Target, a bacterial tRNA-(Ms[2]io[6]A)-hydroxylase: MIAYTARVRLLRSPTDPRWTDVALAELDRTLQDHAHCEKKAAASALKLVADHPERAGMVRALAKLAQEELQHFLAVLAELGRRGTPLPPDEGDPYAQALLRQVRGGPRPEDRLVDRLLVGALIEARSCERLWLLAGALPDARLRELYARLAQSEAGHERLFVDLAREVDPGADARLEALAEEEARVVAALPLLPRIH

Starting design, a 76-residue minibinder: MSEQLKRQLEMVRQAQLGLDFLEKQFEERGDNLDPKAVKKFFKKRLKELARVGFSVKGLSDEDNDEDDDIADKALA

Predicted structure:
Amino acid sequence: MIAYTARVRLLRSPTDPRWTDVALAELDRTLQDHAHCEKKAAASALKLVADHPERAGMVRALAKLAQEELQHFLAVLAELGRRGTPLPPDEGDPYAQALLRQVRGGPRPEDRLVDRLLVGALIEARSCERLWLLAGALPDARLRELYARLAQSEAGHERLFVDLAREVDPGADARLEALAEEEARVVAALPLLPRIH
Amino acid sequence: MSEQLKRQLEMVRQAQLGLDFLEKQFEERGDNLDPKAVKKFFKKRLKELARVGFSVKGLSDEDNDEDDDIADKALA
Repeated sequence: MIAYTARVRLLRSPTDPRWTDVALAELDRTLQDHAHCEKKAAASALKLVADHPERAGMVRALAKLAQEELQHFLAVLAELGRRGTPLPPDEGDPYAQALLRQVRGGPRPEDRLVDRLLVGALIEARSCERLWLLAGALPDARLRELYARLAQSEAGHERLFVDLAREVDPGADARLEALAEEEARVVAALPLLPRIH
Repeated sequence: MSEQLKRQLEMVRQAQLGLDFLEKQFEERGDNLDPKAVKKFFKKRLKELARVGFSVKGLSDEDNDEDDDIADKALA
């Protein structure tokens, strides 16, 4: 706990503790959203690579991240399968959309890249927090263990995104503070739903 | 296992194999990969992954509509 919050101070506010009850009350919906979140995380990483193929270090790191997110997707999909629950079409992600609207659209592609990486870091941080909440509250020991493993992976991805952003722009830390304030406002304005985000 | 789920799993596995191959190329060649080839490779993986869902209608309206200028700008 202390190591998580002390190492990377991305989130300015905790998830409302009532969220865990909402998520557990509709666990199949939470698992369905989680699967879509993992798929979208992989797709986002692949798009960053496709948009910046000349950045070999970033390409290598994000390709590996995308592979890990696909492994997470398969793990959650397997849990849906065990429960006899289908994966319906994605219903969207208002949390991620609100953060992506903060991405700068000016003439400097480095500004957009930095913001995309930092938004990625914040999304991973919120996911990590919520996966840990589930790992502490799920009634099934196998699911608790799975979610703890996934949460640990998300923390690694969070740090990777921050490190990549710092490589692009030395001003990344100040920008992260501004985006973290926006993330706190976005999450506070959203209803409590059975969604990872 | 439904046919939709099997198709999703196969497409994900194809994407993972492609990513494994790319990682091995980096281990062997370092950063000497051609950026144009890298871009083409990852755009193909992105298209494959976008097809993992069951319904094109719901998916195409919200997150991955490349023809929607507003959505493209928001995602970029």

The site was a largely helical, nonpolar stretch of the target's surface. Binder helix 1 lay along it, with L5 and L9 against target L77, V12 against target L70, F73 and L74, L19 against target A63, A66 and Q67, and F26 against target V59 and R60. On binder helix 2, P35 and V38 met the target loop at P53, F42 touched target L46, V49, A50, V59 and A63, and the binder's own L46 rested on target A43, L46 and K47.

Every structure and effect on binding described here, however believable, was computed rather than measured. Each candidate was made from the current lead, initially the starting design, and compared with it.

## Candidate 1: positions 19 and 63

The binder mutations L19→H and D63→G left predicted affinity about the same. Of the leucine's partners, target A63, A66 and Q67, histidine kept only Q67. Binder position 63, in a loop, had no stable partner before or after. The binder shifted, losing some helix 1 contacts with target L70 and L77 but gaining others, including a hydrogen bond from its Q16 to target Q67. These exchanges may have balanced out, and neither mutation was kept.

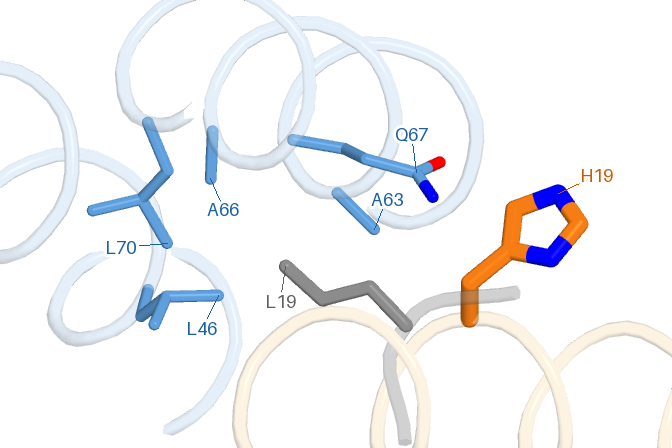
Binder L19→H, with the old side chain in gray, the new one in orange, and target residues including A63, A66 and Q67 in blue. The close-ups each come from a single predicted structure, whose polar contacts are dashed; the text follows the consensus of the predictions, so the two can differ.

## Candidate 2: position 75

With L75→F alone, the modelled interface was no better or worse. This helix 3 leucine had only grazed target L100 and R116, whereas the ring settled against target A43. Elsewhere, binder D31 formed a salt bridge with target R60. The added contacts brought no clear benefit, and the starting design remained the current lead.

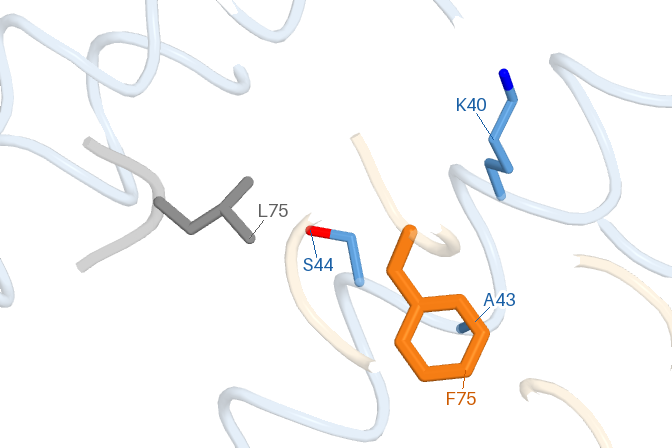
Binder L75→F near target K40, A43 and S44, with the old binder overlaid on the new pose.

## Candidate 3: position 54

Predicted affinity held steady after F54→I. The phenylalanine, at the end of helix 2, had no lasting contact with the target, while isoleucine leaned on target K39. A lysine's carbon chain can support a nonpolar neighbor, but this contact apparently added little, and the mutation was dropped.

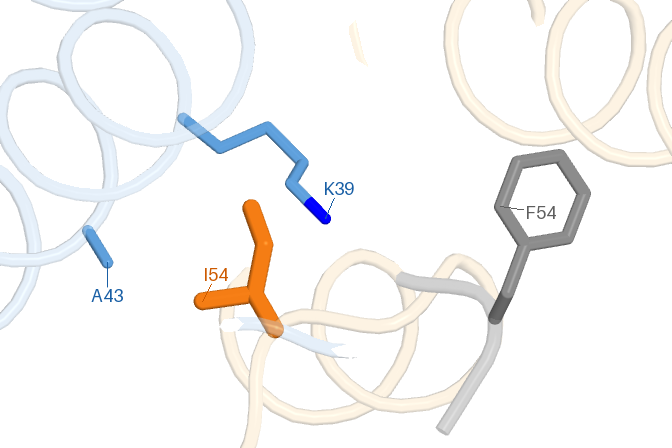
Binder F54→I beside target K39 and A43, with the old binder overlaid on the new pose.

## Candidate 4: positions 26, 53 and 54

Combining F26→H, G53→Y and F54→V made little difference to predicted affinity. The more polar histidine gave up the phenylalanine's contacts with target V59 and R60. Tyrosine reached target K39 and D90, where glycine had only brushed K39, and binder position 54 stayed unengaged. The binder moved and helix 1 exchanged several partners, so gains may have offset losses. The current lead stood.

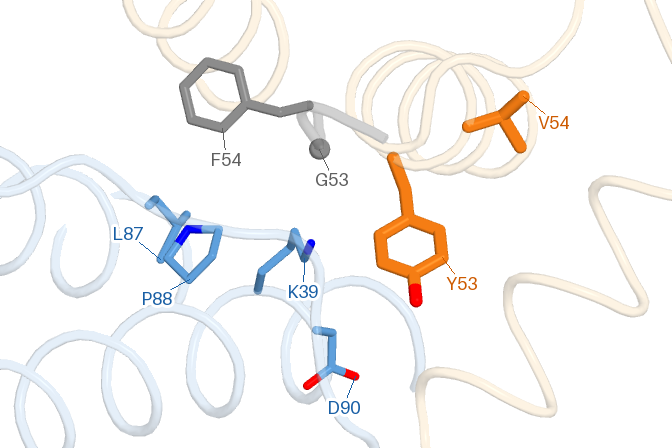
Binder G53→Y and F54→V with target K39, L87, P88 and D90.

## Candidate 5: positions 43, 54 and 55

The modelled interface neither improved nor deteriorated with K43→L, F54→M and S55→W. On helix 2, leucine made a nonpolar contact with target A50, which the lysine had scarcely reached. Binder positions 54 and 55 had no consistent partner before or after, and even a large side chain offers little if it misses the target. A few contacts appeared elsewhere, including a backbone hydrogen bond from binder V52 to target K39, but nothing was carried forward.

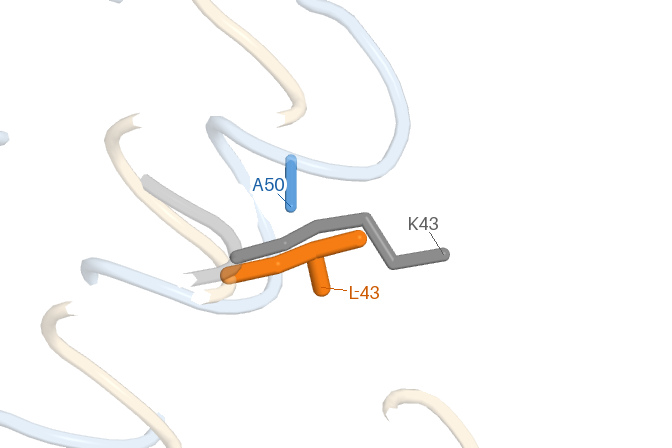
Binder K43→L next to target A50.

## Candidate 6: positions 5, 26 and 76

L5→F, F26→I and A76→Q together gave much the same predicted affinity. Binder position 5 still met target L77, and the terminal position 76 remained free. The smaller isoleucine kept target R60 but lost V59. As the binder shifted, its L19 reached target L46, its F54 reached target L70, and its D31 paired with target R60, perhaps compensating. These mutations were also set aside.

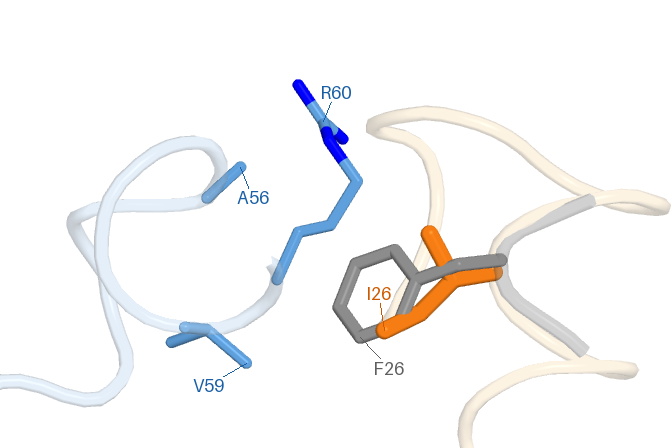
Binder F26→I with target A56, V59 and R60.

## Candidate 7: position 59

The loop mutation L59→F had no appreciable effect on predicted affinity. Leucine had made no stable contact, and although the binder's placement changed, phenylalanine only skimmed target S44. The ring probably buried too little surface to matter, and it was not retained.

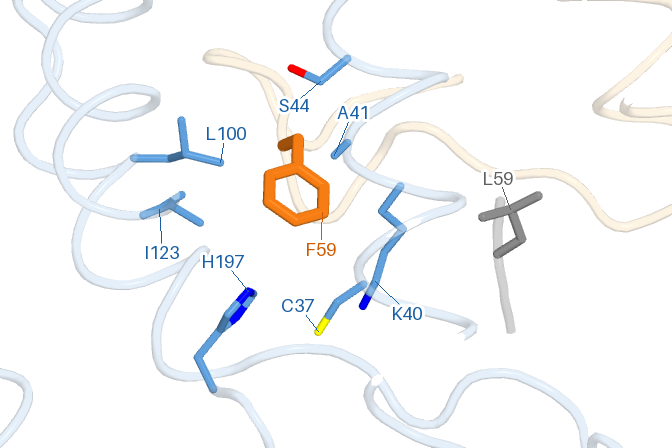
Binder L59→F near target K40, S44 and L100, with the old binder overlaid on the new pose.

## Candidate 8: positions 19 and 38

With L19→R and V38→M, predicted affinity fell sharply. Binder L19 had sat against target A63, A66 and Q67, and binder V38 against target P53 and V59. The mutant could not be placed reliably, so its contacts are unknown. A long, charged arginine plausibly fitted the alanine patch much worse than leucine or the histidine of candidate 1, but the methionine may also have contributed. Both were discarded.

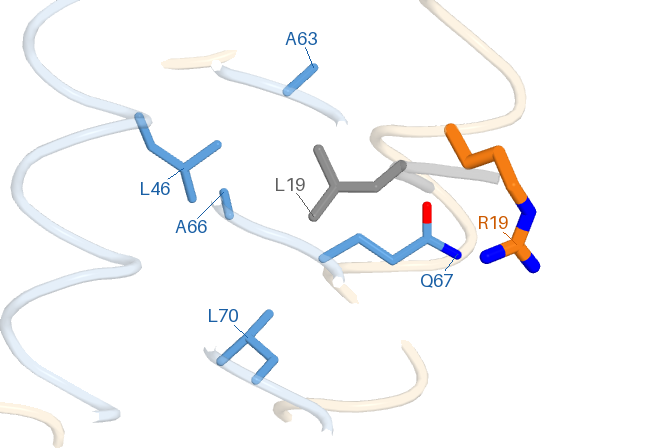
Binder L19→R with target L46, A63, A66, Q67 and L70.

## Candidate 9: position 42

The single mutation F42→I raised predicted affinity greatly. In the middle of helix 2, isoleucine kept the ring's contacts with target L46, V49 and A50 but gave up V59 and A63. The binder resettled, bringing its L19 onto target L46 and its F54 onto target L70 and F73, while its V38 left target V59 and its L46 left target K47.

The mutated residue thus touched less of the target, yet the design fared better. One reading is that the bulky ring had propped the helices in a poorer position, which a compact, branched side chain relieved. This candidate became the current lead.

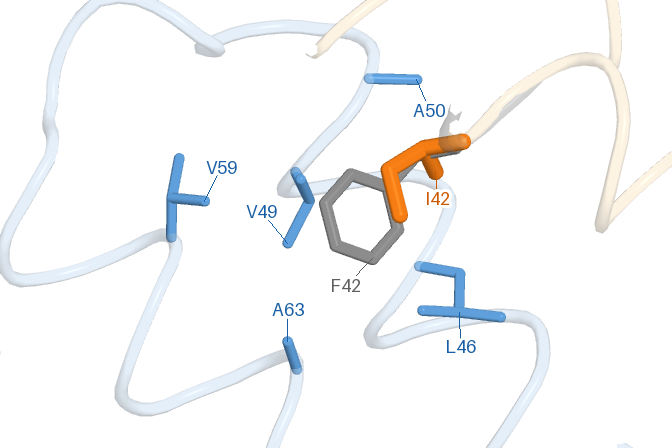
Binder F42→I among target L46, V49, A50, V59 and A63.

## Candidate 10: positions 5, 46 and 49

When L5→V, L46→M and L49→M were added to the binder, the modelled interface improved. On helix 2, position 46 moved from target A43 and L46 to target L46 and K47. Binder M49 lay against target A43 and L46, where leucine had made only glancing contact with the latter. Flexible methionines may have followed this surface more closely.

On helix 1, the shorter valine lost target L77, and binder V12 and Q16 withdrew from target L70. In exchange, binder Q4 formed a hydrogen bond to the backbone of target L87, and binder Q8 formed one to target K39. No single mutation can be credited, and all three passed into the current lead.

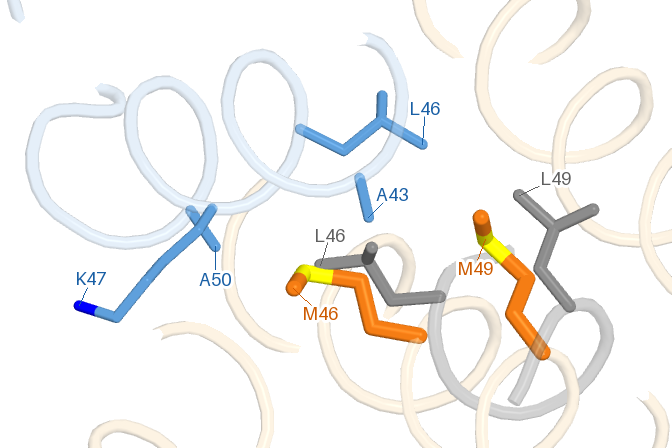
Binder L46→M and L49→M with target A43, L46, K47 and A50.

## Candidate 11: position 15

A15→G caused a steep fall in predicted affinity. The alanine's methyl group had rested on target L70, which glycine hardly reached. Farther along helix 1, binder L22 lost target V49 and V59 and binder F26 lost target A56, although binder V12 regained target L70. Glycine both removes nonpolar surface and makes a helix less stable, which could explain why the effect spread. The current lead kept its alanine.

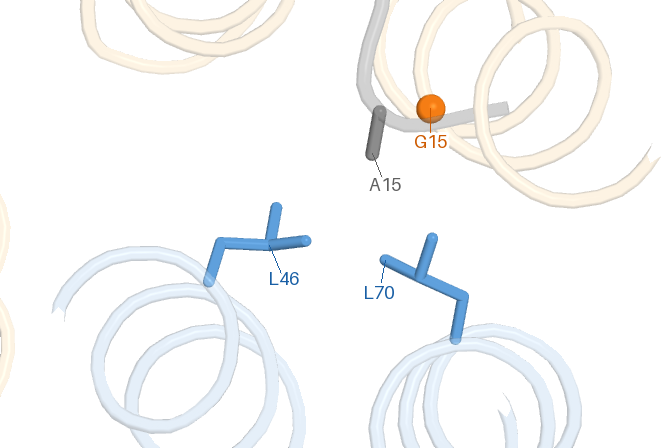
Binder A15→G beside target L46 and L70.

## Candidate 12: positions 35 and 54

After P35→R and F54→W, at opposite ends of helix 2, predicted affinity was essentially unchanged. Arginine touched target P53 and E54 as proline had, with no salt bridge seen despite the nearby acid. Tryptophan likewise kept the phenylalanine's partners, target K39 and K40. Both positions seemed tolerant, and neither mutation was adopted.

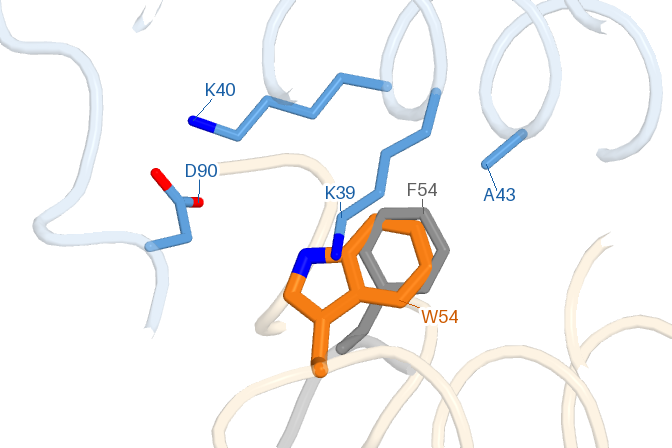
Binder F54→W with target K39, K40, A43 and D90.

## Candidate 13: positions 22 and 46

Pairing L22→F with M46→N made the modelled interface deteriorate severely. Binder L22 had contacted target V49 and V59, and binder M46 had contacted target L46 and K47. No dependable arrangement emerged for the mutant complex. The ring may have crowded the two valines, or the short, polar asparagine may have left nonpolar surface uncovered. The two effects could not be separated, and the pair was rejected.

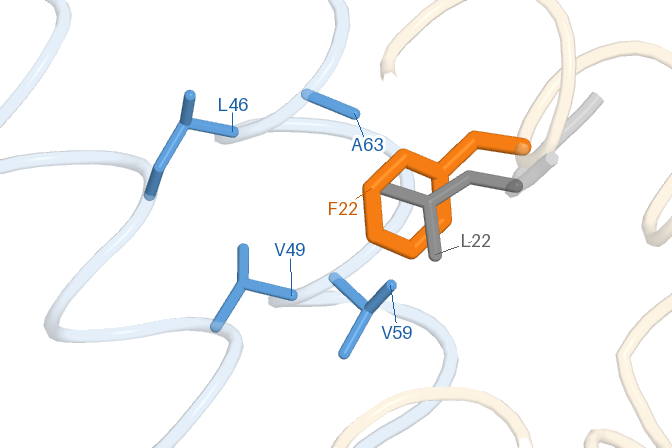
Binder L22→F with target L46, V49, V59 and A63.

## Candidate 14: positions 4, 72 and 75

Q4→E, D72→E and L75→F left predicted affinity level. Binder E4 still touched target L87 but lost the hydrogen bond to its backbone, possibly because glutamate lacks glutamine's donor group. On helix 3, position 72 lost its faint contacts with target K47 and L100. Binder L75 had lain against target S44 and L100, whereas phenylalanine merely brushed target K40. The contacts do not explain why these losses cost so little, and the current lead stayed in place.

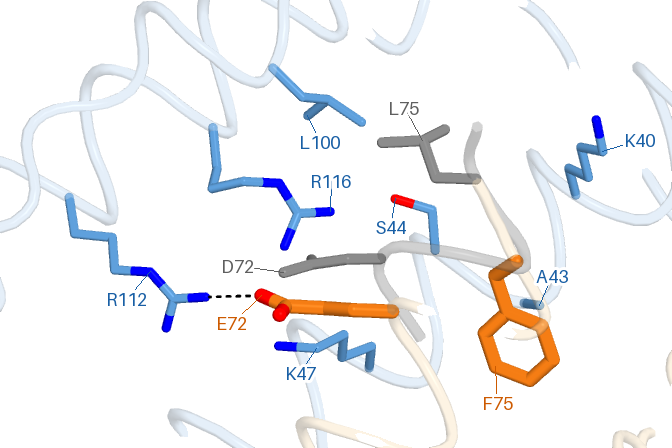
Binder L75→F and D72→E near target K40, S44, K47 and L100.

## Candidate 15: positions 71 and 75

With A71→L and L75→F, both on helix 3, predicted affinity rose. Leucine kept the alanine's contact with target K47 and may have covered more of that lysine's carbon chain. Position 75 traded target S44 and L100 for A43, and binder M46 gained target A50. L75→F had brought no gain in candidates 2 and 14, which hints at a role for L71 or for the combination, but A71→L was never tested alone. Both mutations were kept.

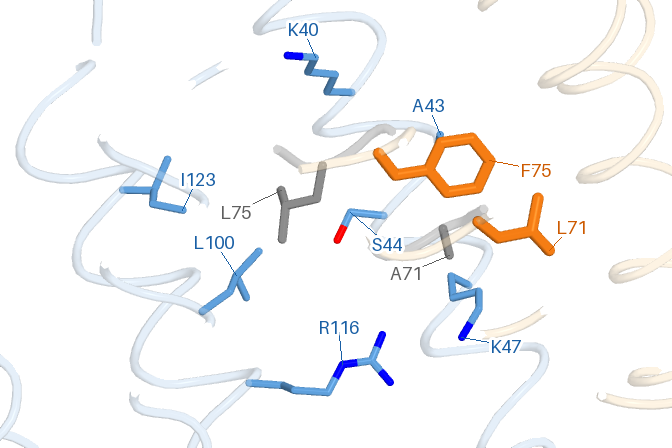
Binder L75→F and A71→L near target A43, S44, K47 and L100.

## What the predictions favor

Candidate 15 was the best design overall, with a predicted affinity far above that of the start and a confidently modelled interface. It carried L5→V, F42→I, L46→M, L49→M, A71→L and L75→F.

Its sequence: MSEQVKRQLEMVRQAQLGLDFLEKQFEERGDNLDPKAVKKFIKKRMKEMARVGFSVKGLSDEDNDEDDDILDKAFA

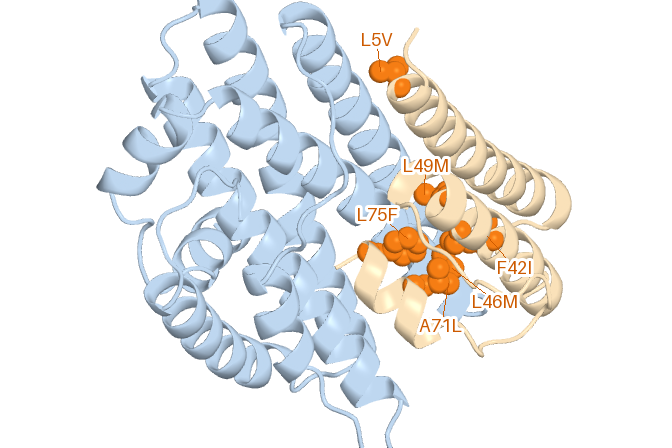
The whole final complex, with the target in pale blue, the binder in pale orange and the side chains that differ from the start as orange spheres.

The predictions favor a nonpolar binder face whose side chains are sized to fit. On helix 1, that means V12 against target F73 and L74, alanine at 15 against target L70, leucine at 19 over target A63 and A66, and leucine at 22 against target V49 and V59. On helix 2, the clearest preference is for isoleucine over phenylalanine at 42, facing target L46 and A50. Methionines at binder 46 and 49, and L71 with F75 on helix 3, were favored as parts of combinations, covering the target around A43 and K47.

Polar contacts bordered this face in the best model. Binder Q4 and Q8 made hydrogen bonds to target L87 and K39, binder D31 paired with target R60, and binder D68 and D72 paired with target K47, though none was tested in isolation. Binder positions 26, 35 and 54 accepted varied side chains with little predicted change.

The predictions argue against glycine at binder position 15 and a bulky ring at 42. Less certainly, because the mutations came in pairs, they also argue against arginine at 19 with methionine at 38, and against phenylalanine at 22 with asparagine at 46.